# Changing an antibody Fv against a bacterial alpha-galactosidase

The target was a bacterial alpha-galactosidase, possibly just one domain of the enzyme. Its site combined a largely polar helix face, a neighbouring strand and the surrounding loops.

Target sequence: MPIKVAVIGAGSIGFTRRLMRDILTVSELADTIFAFTDISQQNLDMVTQLCRRDIEHNQLPATIEATLDRTRALADADYILCTIRQGGWMPFRWISTYL

Starting Fv: VH: EVQLVESGGGLVQPGGSLRLSCAASGFTFSFYSMNWVRQAPGKGLEWVGEIKDKSYSYTTHYAESVKGRFTISRDDSKNSLYLQMNSLKTEDTAVYYCARGEYGVYIGGKWYTTLDPWGQGTTVTVSS VL: DIVMTQTPLSLSVTPGQPASISCKSSQSLVYGKGYKLLNWVLQKPGQSPQRLIYEASYRASGVPDRFSGSGSGTDFTLKISRVEAEDVGVYYCMQSLNGYTFGQGTKLEIK

This is the structural model for those sequences.
Amino acid sequence: MPIKVAVIGAGSIGFTRRLMRDILTVSELADTIFAFTDISQQNLDMVTQLCRRDIEHNQLPATIEATLDRTRALADADYILCTIRQGGWMPFRWISTYL
Amino acid sequence: EVQLVESGGGLVQPGGSLRLSCAASGFTFSFYSMNWVRQAPGKGLEWVGEIKDKSYSYTTHYAESVKGRFTISRDDSKNSLYLQMNSLKTEDTAVYYCARGEYGVYIGGKWYTTLDPWGQGTTVTVSS
Amino acid sequence: DIVMTQTPLSLSVTPGQPASISCKSSQSLVYGKGYKLLNWVLQKPGQSPQRLIYEASYRASGVPDRFSGSGSGTDFTLKISRVEAEDVGVYYCMQSLNGYTFGQGTKLEIK
Repeated sequence: MPIKVAVIGAGSIGFTRRLMRDILTVSELADTIFAFTDISQQNLDMVTQLCRRDIEHNQLPATIEATLDRTRALADADYILCTIRQGGWMPFRWISTYL
Repeated sequence: EVQLVESGGGLVQPGGSLRLSCAASGFTFSFYSMNWVRQAPGKGLEWVGEIKDKSYSYTTHYAESVKGRFTISRDDSKNSLYLQMNSLKTEDTAVYYCARGEYGVYIGGKWYTTLDPWGQGTTVTVSS
Repeated sequence: DIVMTQTPLSLSVTPGQPASISCKSSQSLVYGKGYKLLNWVLQKPGQSPQRLIYEASYRASGVPDRFSGSGSGTDFTLKISRVEAEDVGVYYCMQSLNGYTFGQGTKLEIK
């Protein structure tokens, strides 16, 4: 089963892309599911397109779930990263079960 | 707020032509596939066709019932979707909706989308 | 082409009672890592269609929790736990695996 990494506040595009690329350099994680959510449709659109392009250009088996619905993004997530605001990250403890 | 507004409907004779427009706002239009869906009076919903975004070279796909007669195009600089309808038939009489291919899941090199939101529709009547 | 078949095509329900609508596809709508590419769309009288359920079971924004979707493979179900007057309209299932195909619709009326 691939792991699922949920990113809440994915609109911090530079950090979100770097996180994704770092994970995908590990061959055992090449099929990771990335669930992106943000309150901003515009930010979600941008990060989604850039990350999809990275996956497609490198022919990786990774999956993107893109949604404004935080509940959908968190469903069955193994790891959750939450940002406080655009341009910054507050580390969230990694949780295999969030409830 | 994400909105889609169709226009250009009207009355046309069989064999005629009509061009529909859909104006989009509240989202990055150029990132999304767009769709036309129609509904004949008293009938169910029928997908008409789609146009992909620029990343997929604006590739179009059509329902068999309209292939060769209808052409979907878009202008990303105007946030606009178009449906050119030629050689119209009475069975093309319907309310025409535009709908955004809302992202769901990217897997296997492809987006699997759903239709959200929908516009309010524009009515096309093909009658002698 | 993926054929979508809904039953029943018409449903008359006393307010407060449950309703159930079945949708059957001609081929499996489960793809990839278990994604169920089946959607429910509601068209209320005089309105345009609106997304109700996506990925078989996830409610669209603003959809009350009395609506639930379930199923896998070729068999899917939409349930309304307690029908209200505002729920009248036509319910369509829609596959999103290969293009889009709609069921015939199920008209929900209040007794």

All structures and binding outcomes here were computed, and none was tested by experiment. Binder residues are marked HC (heavy chain) or LC (light chain), and unmarked residues belong to the target. Numbering is sequential along each chain.

Initially, HC CDR1 and CDR2 faced the helix, HC CDR3 ran along the strand at Ile64 and Ala66, and the LC reached from Pro2 to Arg72. Each mutant was made from, and compared with, the best design so far, called the working design.

## HC Tyr56Trp + LC Tyr54Arg

HC Tyr56 grazed Arg52 and Glu56, while the framework residue LC Tyr54 hydrogen-bonded to Asp69 and rested against Arg72. The mutant's predicted classification was strongly affinity-reducing. No reliable pose emerged, though an arginine beside Arg72 may have been repelled.

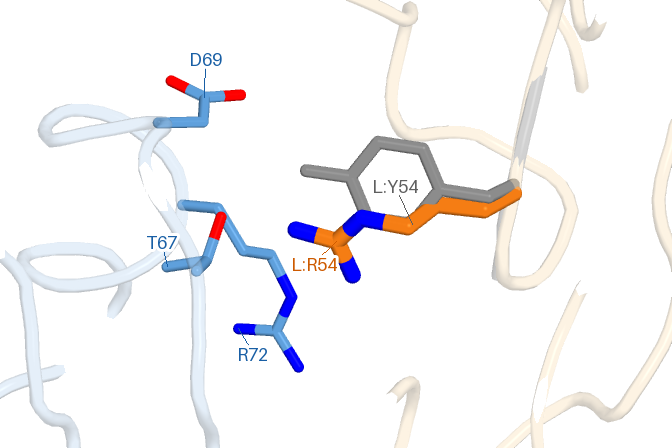
LC Tyr54Arg overlaid on the earlier pose near Asp69 and Arg72, with the old side chain gray, the new one orange and target residues blue. Dashes in these pictures mark polar contacts in a single prediction; only those that persist from model to model count as bonds in the text.

## HC Tyr32Gly + HC Val105Leu

HC Tyr32 in CDR1 hydrogen-bonded to Gln41 and Asp45, and HC Val105 in CDR3 skimmed the strand. In this variant, the binder's modelled hold was much weaker. The pose changed, leaving the glycine brushing Gln41 and the leucine brushing Ala66 and Arg72. Losing a side chain that gripped the helix plausibly contributed.

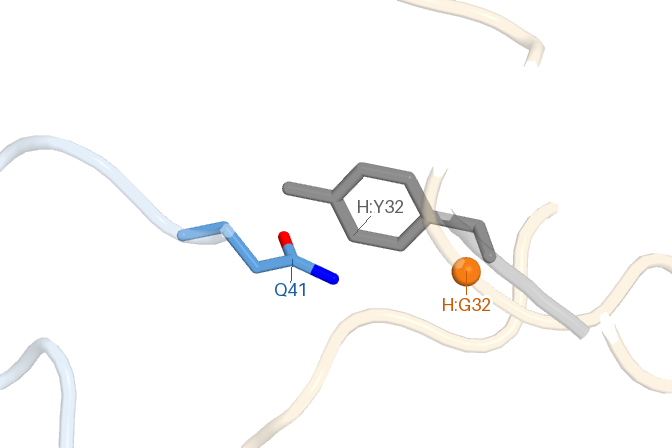
HC Tyr32Gly near Gln41, with the old binder overlaid on the new pose.

## HC Phe31Thr + HC Ser55Trp

HC Phe31 lay across Asp45, Met46 and Gln49, and HC Ser55 hydrogen-bonded to Arg52. This variant probably bound far worse, according to the prediction. Its placement was uncertain, but threonine would cover less helix, and tryptophan might crowd Arg52.

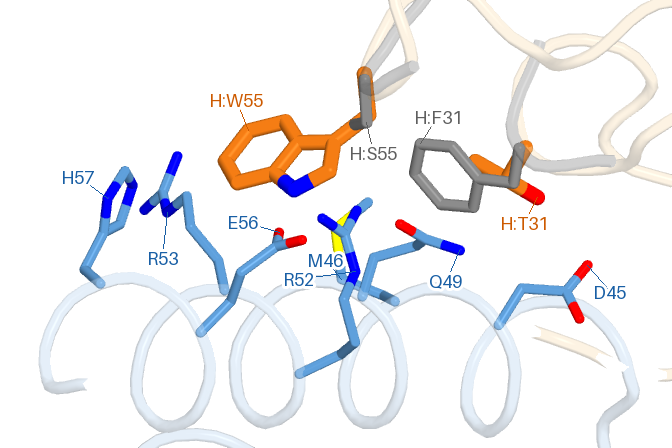
HC Phe31Thr + HC Ser55Trp on the earlier pose, near Asp45, Met46, Gln49 and Arg52.

## HC Val105Ile + LC Tyr35Lys

HC Val105 made only glancing contact, whereas LC Tyr35 in CDR1 covered Thr63 and Glu65, hydrogen-bonding to the latter. Following these changes, predicted binding was sharply reduced, with no dependable pose. Lysine could complement Glu65 in charge, but perhaps could not replace a ring lying on the strand.

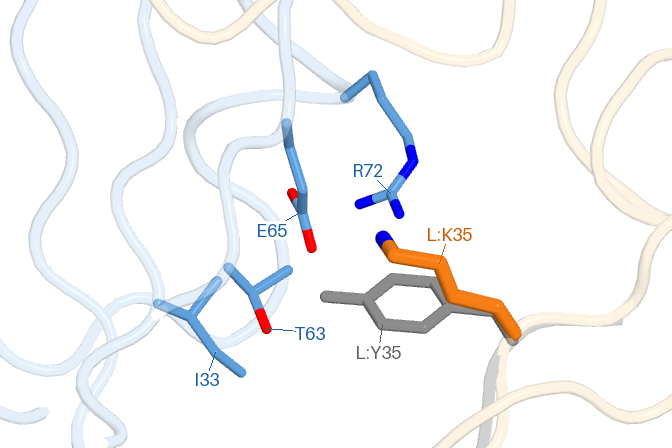
LC Tyr35Lys on the earlier pose, near Thr63 and Glu65.

## HC Tyr32Phe + LC Tyr54Glu

Both tyrosines hydrogen-bonded to aspartates, HC Tyr32 to Asp45 and LC Tyr54 to Asp69. Carrying these changes, the binder was expected to attach far less firmly. No convincing complex formed, possibly because neither replacement could donate a side-chain hydrogen bond, and glutamate would also repel Asp69.

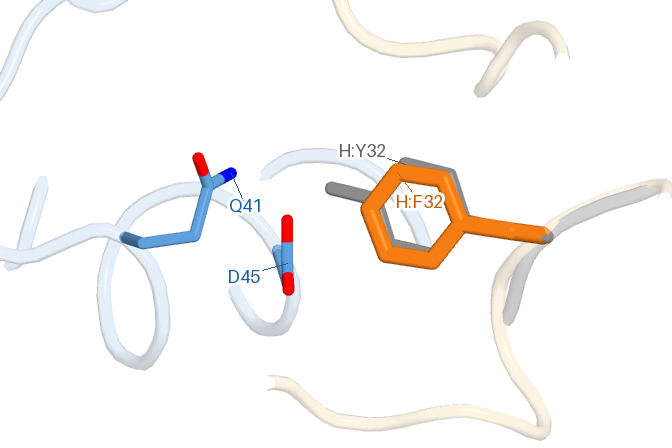
HC Tyr32Phe on the earlier pose, near Gln41 and Asp45.

## LC Lys33His + LC Leu37Phe

In CDR1, LC Lys33 leaned on Pro2 and Ile33 and hydrogen-bonded to Thr63 and the backbones of Asp31 and Pro61. LC Leu37 had no consistent target contact. This mutant looked like an improvement in predicted binding and became the working design.

Histidine kept the packing and the Thr63 bond but lost the backbone bonds, while phenylalanine made no steady contact. Elsewhere, HC Tyr106 gained packing and a hydrogen bond with Glu56. The benefit may therefore have been indirect, and neither change could be credited alone.

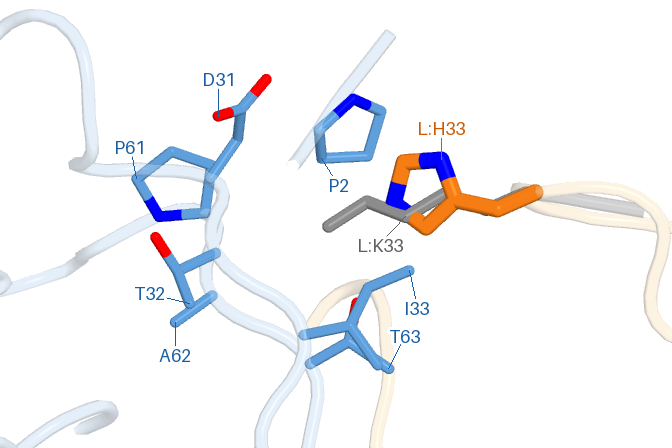
LC Lys33His near Pro2, Asp31, Ile33, Pro61 and Thr63.

## HC Gly104Glu + HC Gly109Asn

In CDR3, HC Gly104 paired its backbone with that of Ala66, and HC Gly109 brushed Glu56. The computed classification was strongly affinity-reducing. Glutamate lost the backbone bond and merely skimmed Ile64, Glu65 and Ala66, while asparagine found no steady partner. Close approach to the strand may have depended on glycine's small size.

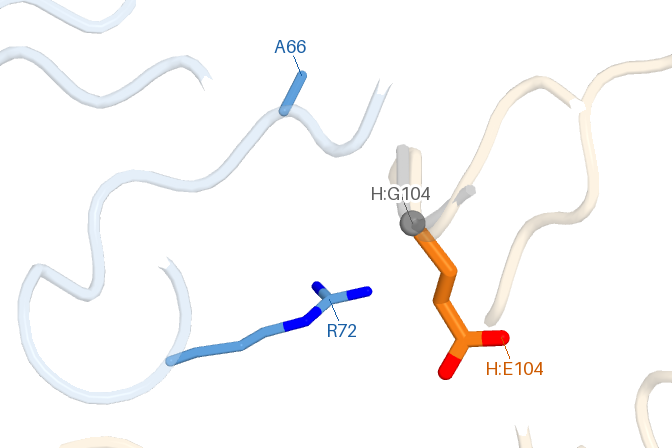
HC Gly104Glu near Ala66 and Arg72.

## HC Asp53Glu + LC Tyr54Leu

HC Asp53 in CDR2 scarcely reached Gln49, while LC Tyr54 engaged Asp69 and Arg72. In this variant, the predicted hold was far weaker and the pose unresolved. Leucine, like arginine and glutamate before it, lacked the hydroxyl-bearing ring that seemed to suit this spot.

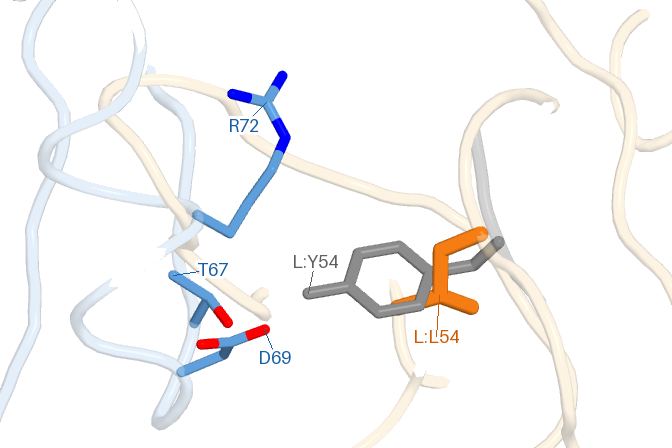
LC Tyr54Leu on the earlier pose, near Asp69 and Arg72.

## HC Val105Ile + HC Lys110Arg

HC Val105 lightly touched Thr63, Ile64 and Glu65, and HC Lys110, also in CDR3, had no regular target contact. The variant was predicted to bind better, and both changes entered the working design.

Isoleucine grazed Thr63, Ile64 and Arg72, arginine stayed unengaged, and LC His33 gained packing against Thr63. These small differences did not clearly explain the gain. They came with an isoleucine tried earlier, however, suggesting that its previous partner, LC Tyr35Lys, had done the harm.

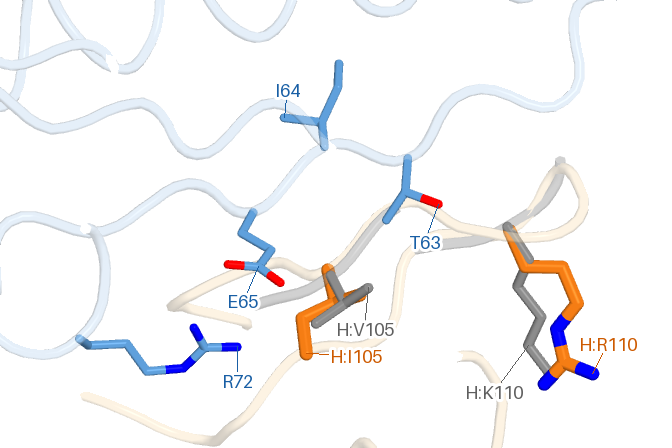
HC Val105Ile + HC Lys110Arg, shown with Thr63, Ile64, Glu65 and Arg72.

## HC Tyr32Lys + LC His33Tyr

HC Tyr32 hydrogen-bonded to Gln41 and Asp45, while LC His33 touched Pro2 and Ile33 and bonded to Thr63. Following these changes, computed binding was enhanced, and the mutant became the working design.

Lysine formed a salt bridge with Asp45. Tyrosine gave up Thr63 but spread over Met1, Pro2 and Ile33. Charge pairing, broader hydrophobic contact or both could have helped. HC Glu102 now sat close to Asp45, a meeting of like charges that the lysine may have eased.

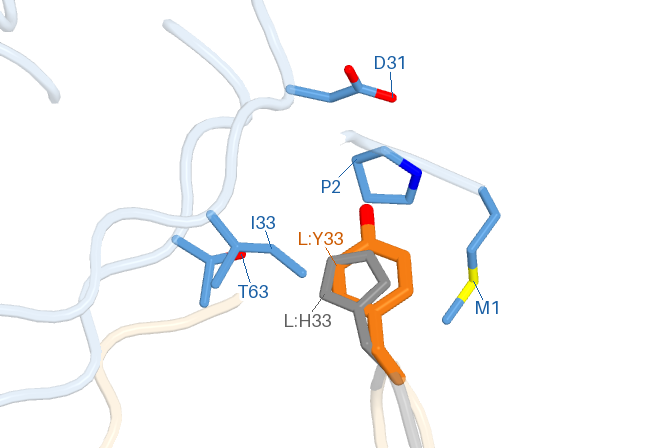
LC His33Tyr near Met1, Pro2, Ile33 and Thr63.

## HC Ile105Tyr + LC Tyr35Ala

HC Ile105 touched the target only lightly, while LC Tyr35 lay on Thr63 and bonded to Glu65. With these changes, the binder was predicted to attach much less firmly and could not be placed reliably. Alanine presumably left the strand uncovered, and the larger CDR3 residue may have crowded it.

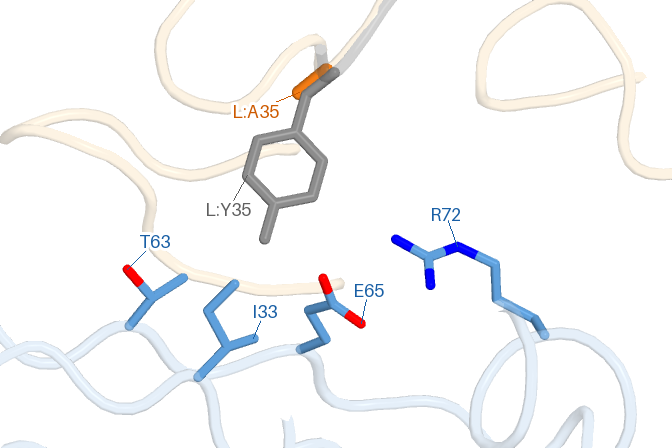
LC Tyr35Ala on the earlier pose, near Thr63 and Glu65.

## HC Lys32Asn + HC Gly104Met

HC Lys32 paired with Asp45, and HC Gly104 with the Ala66 backbone. Honestly, this mutant looked like a large step backward in modelled binding. No trustworthy pose remained, but asparagine could not form a salt bridge, and methionine may have obstructed the backbone pairing.

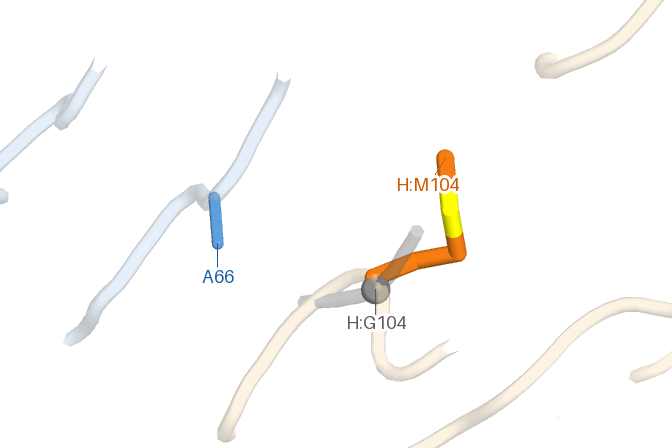
HC Gly104Met on the earlier pose, near Ala66.

## HC Lys32Tyr + LC Tyr33Lys

These changes restored starting residues where HC Lys32 held Asp45 and LC Tyr33 covered Met1, Pro2 and Ile33. The predicted classification was strongly affinity-reducing.

Tyrosine regained hydrogen bonds to Gln41 and Asp45, and lysine to Thr63 and the Asp31 backbone. Yet the pose shifted, and the salt bridge, the Met1 contact and a bond from HC Tyr56 to Glu56 disappeared. Those losses apparently outweighed both the restored bonds and the separation of HC Glu102 from Asp45.

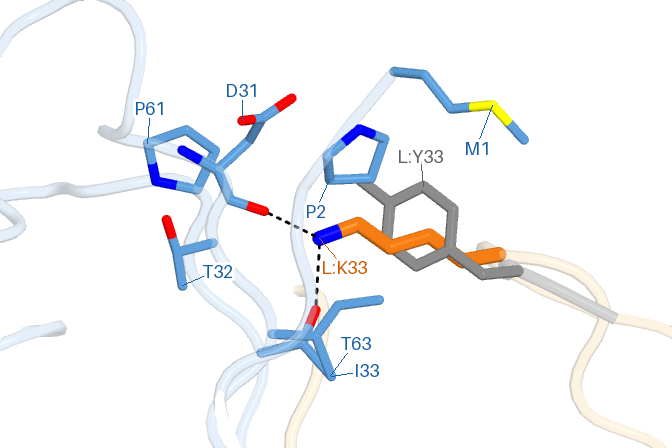
LC Tyr33Lys near Met1, Pro2, Asp31, Ile33 and Thr63.

## HC Phe31Tyr + LC Tyr35Thr

HC Phe31 rested on the helix around Met46, and LC Tyr35 on Thr63 and Glu65. The variant probably bound far worse, by computation, and had no settled pose. Threonine was likely too short to replace tyrosine, although the added hydroxyl at the helix may also have mattered.

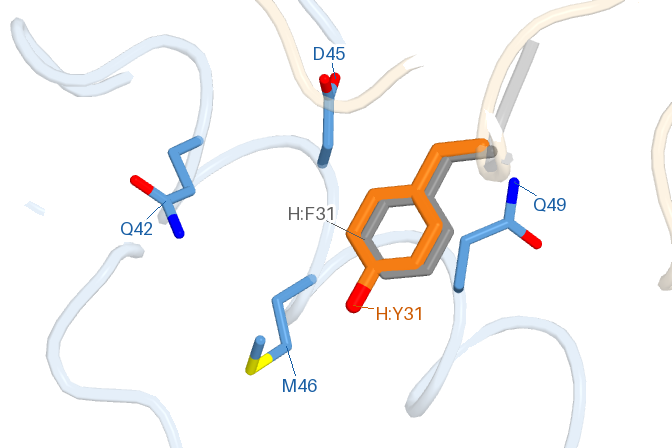
HC Phe31Tyr on the earlier pose, near Asp45, Met46 and Gln49.

## HC Tyr56Lys + LC Tyr58Leu

In the two CDR2 loops, HC Tyr56 hydrogen-bonded to Glu56 and LC Tyr58 lay against Arg72. Following these changes, expected binding was greatly reduced, with no credible pose. Any attraction between lysine and Glu56 seemingly failed to repay the loss of both rings.

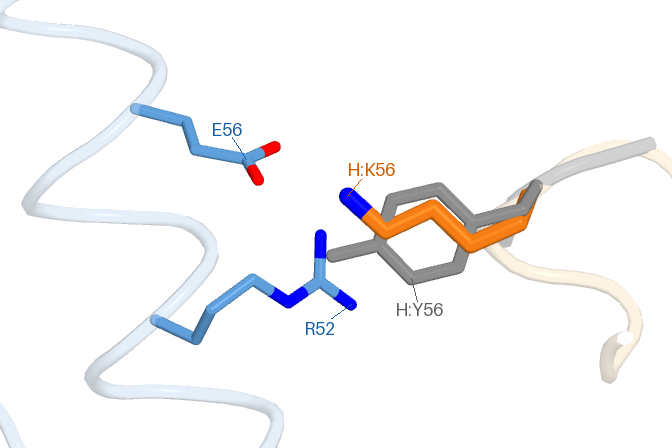
HC Tyr56Lys on the earlier pose, near Arg52 and Glu56.

## HC Lys32Tyr + HC Glu102Asp

HC Lys32 bridged to Asp45, while HC Glu102 in CDR3 hydrogen-bonded to Gln41. Carrying these changes, the binder was predicted to attach far less firmly. Its placement was doubtful, but removing lysine may have left neighbouring acids uncompensated, and aspartate may have fallen short of Gln41.

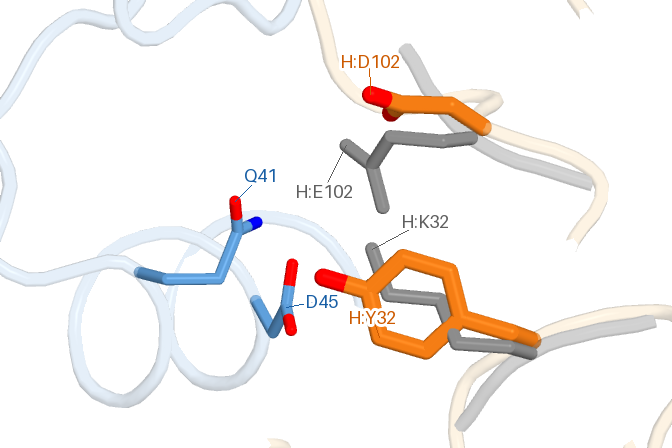
HC Lys32Tyr + HC Glu102Asp on the earlier pose, near Gln41 and Asp45.

## What this target wants from a binder

The best design carried HC Tyr32Lys + HC Val105Ile + HC Lys110Arg + LC Lys33Tyr + LC Leu37Phe. It was predicted to bind far better than the start, with a confidently modelled interface.

Final Fv: VH: EVQLVESGGGLVQPGGSLRLSCAASGFTFSFKSMNWVRQAPGKGLEWVGEIKDKSYSYTTHYAESVKGRFTISRDDSKNSLYLQMNSLKTEDTAVYYCARGEYGIYIGGRWYTTLDPWGQGTTVTVSS VL: DIVMTQTPLSLSVTPGQPASISCKSSQSLVYGYGYKFLNWVLQKPGQSPQRLIYEASYRASGVPDRFSGSGSGTDFTLKISRVEAEDVGVYYCMQSLNGYTFGQGTKLEIK

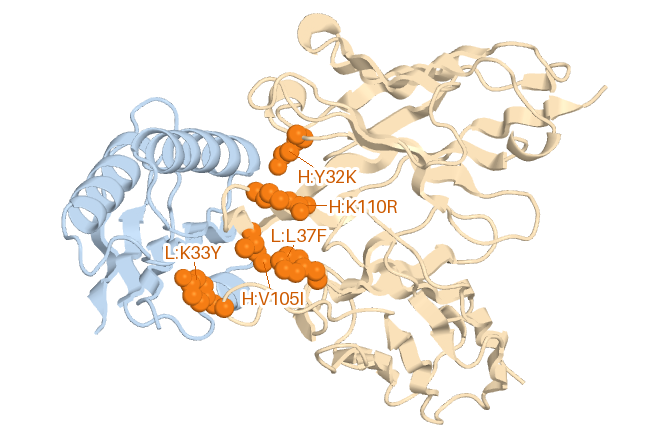
The final complex, with the target pale blue, the binder pale orange and side chains differing from the start as orange spheres.

Along the helix, the predictions favored lysine at HC 32 opposite Asp45, aromatic packing from HC Phe31, HC Tyr106 and HC Trp111, and hydrogen bonds from HC Ser55, HC Tyr56 and HC Glu102. Along the strand, they favored backbone pairing through HC Gly104 and HC Tyr106, with LC Tyr35 covering Thr63 and Glu65. LC Tyr33 suited the hydrophobic patch around Pro2, LC Tyr54 supplied a hydroxyl to Asp69, and LC Glu55 and LC Tyr58 met Arg72 with an opposite charge and a ring.

Because changes came in pairs, these preferences remained inferences, and some contact residues were never varied. Within those limits, the predictions argued against adding a side chain at HC 104, giving up the Asp45 salt bridge, or trading the tyrosines at LC 35 and LC 54 for small, aliphatic or charged residues, even where the charge looked complementary.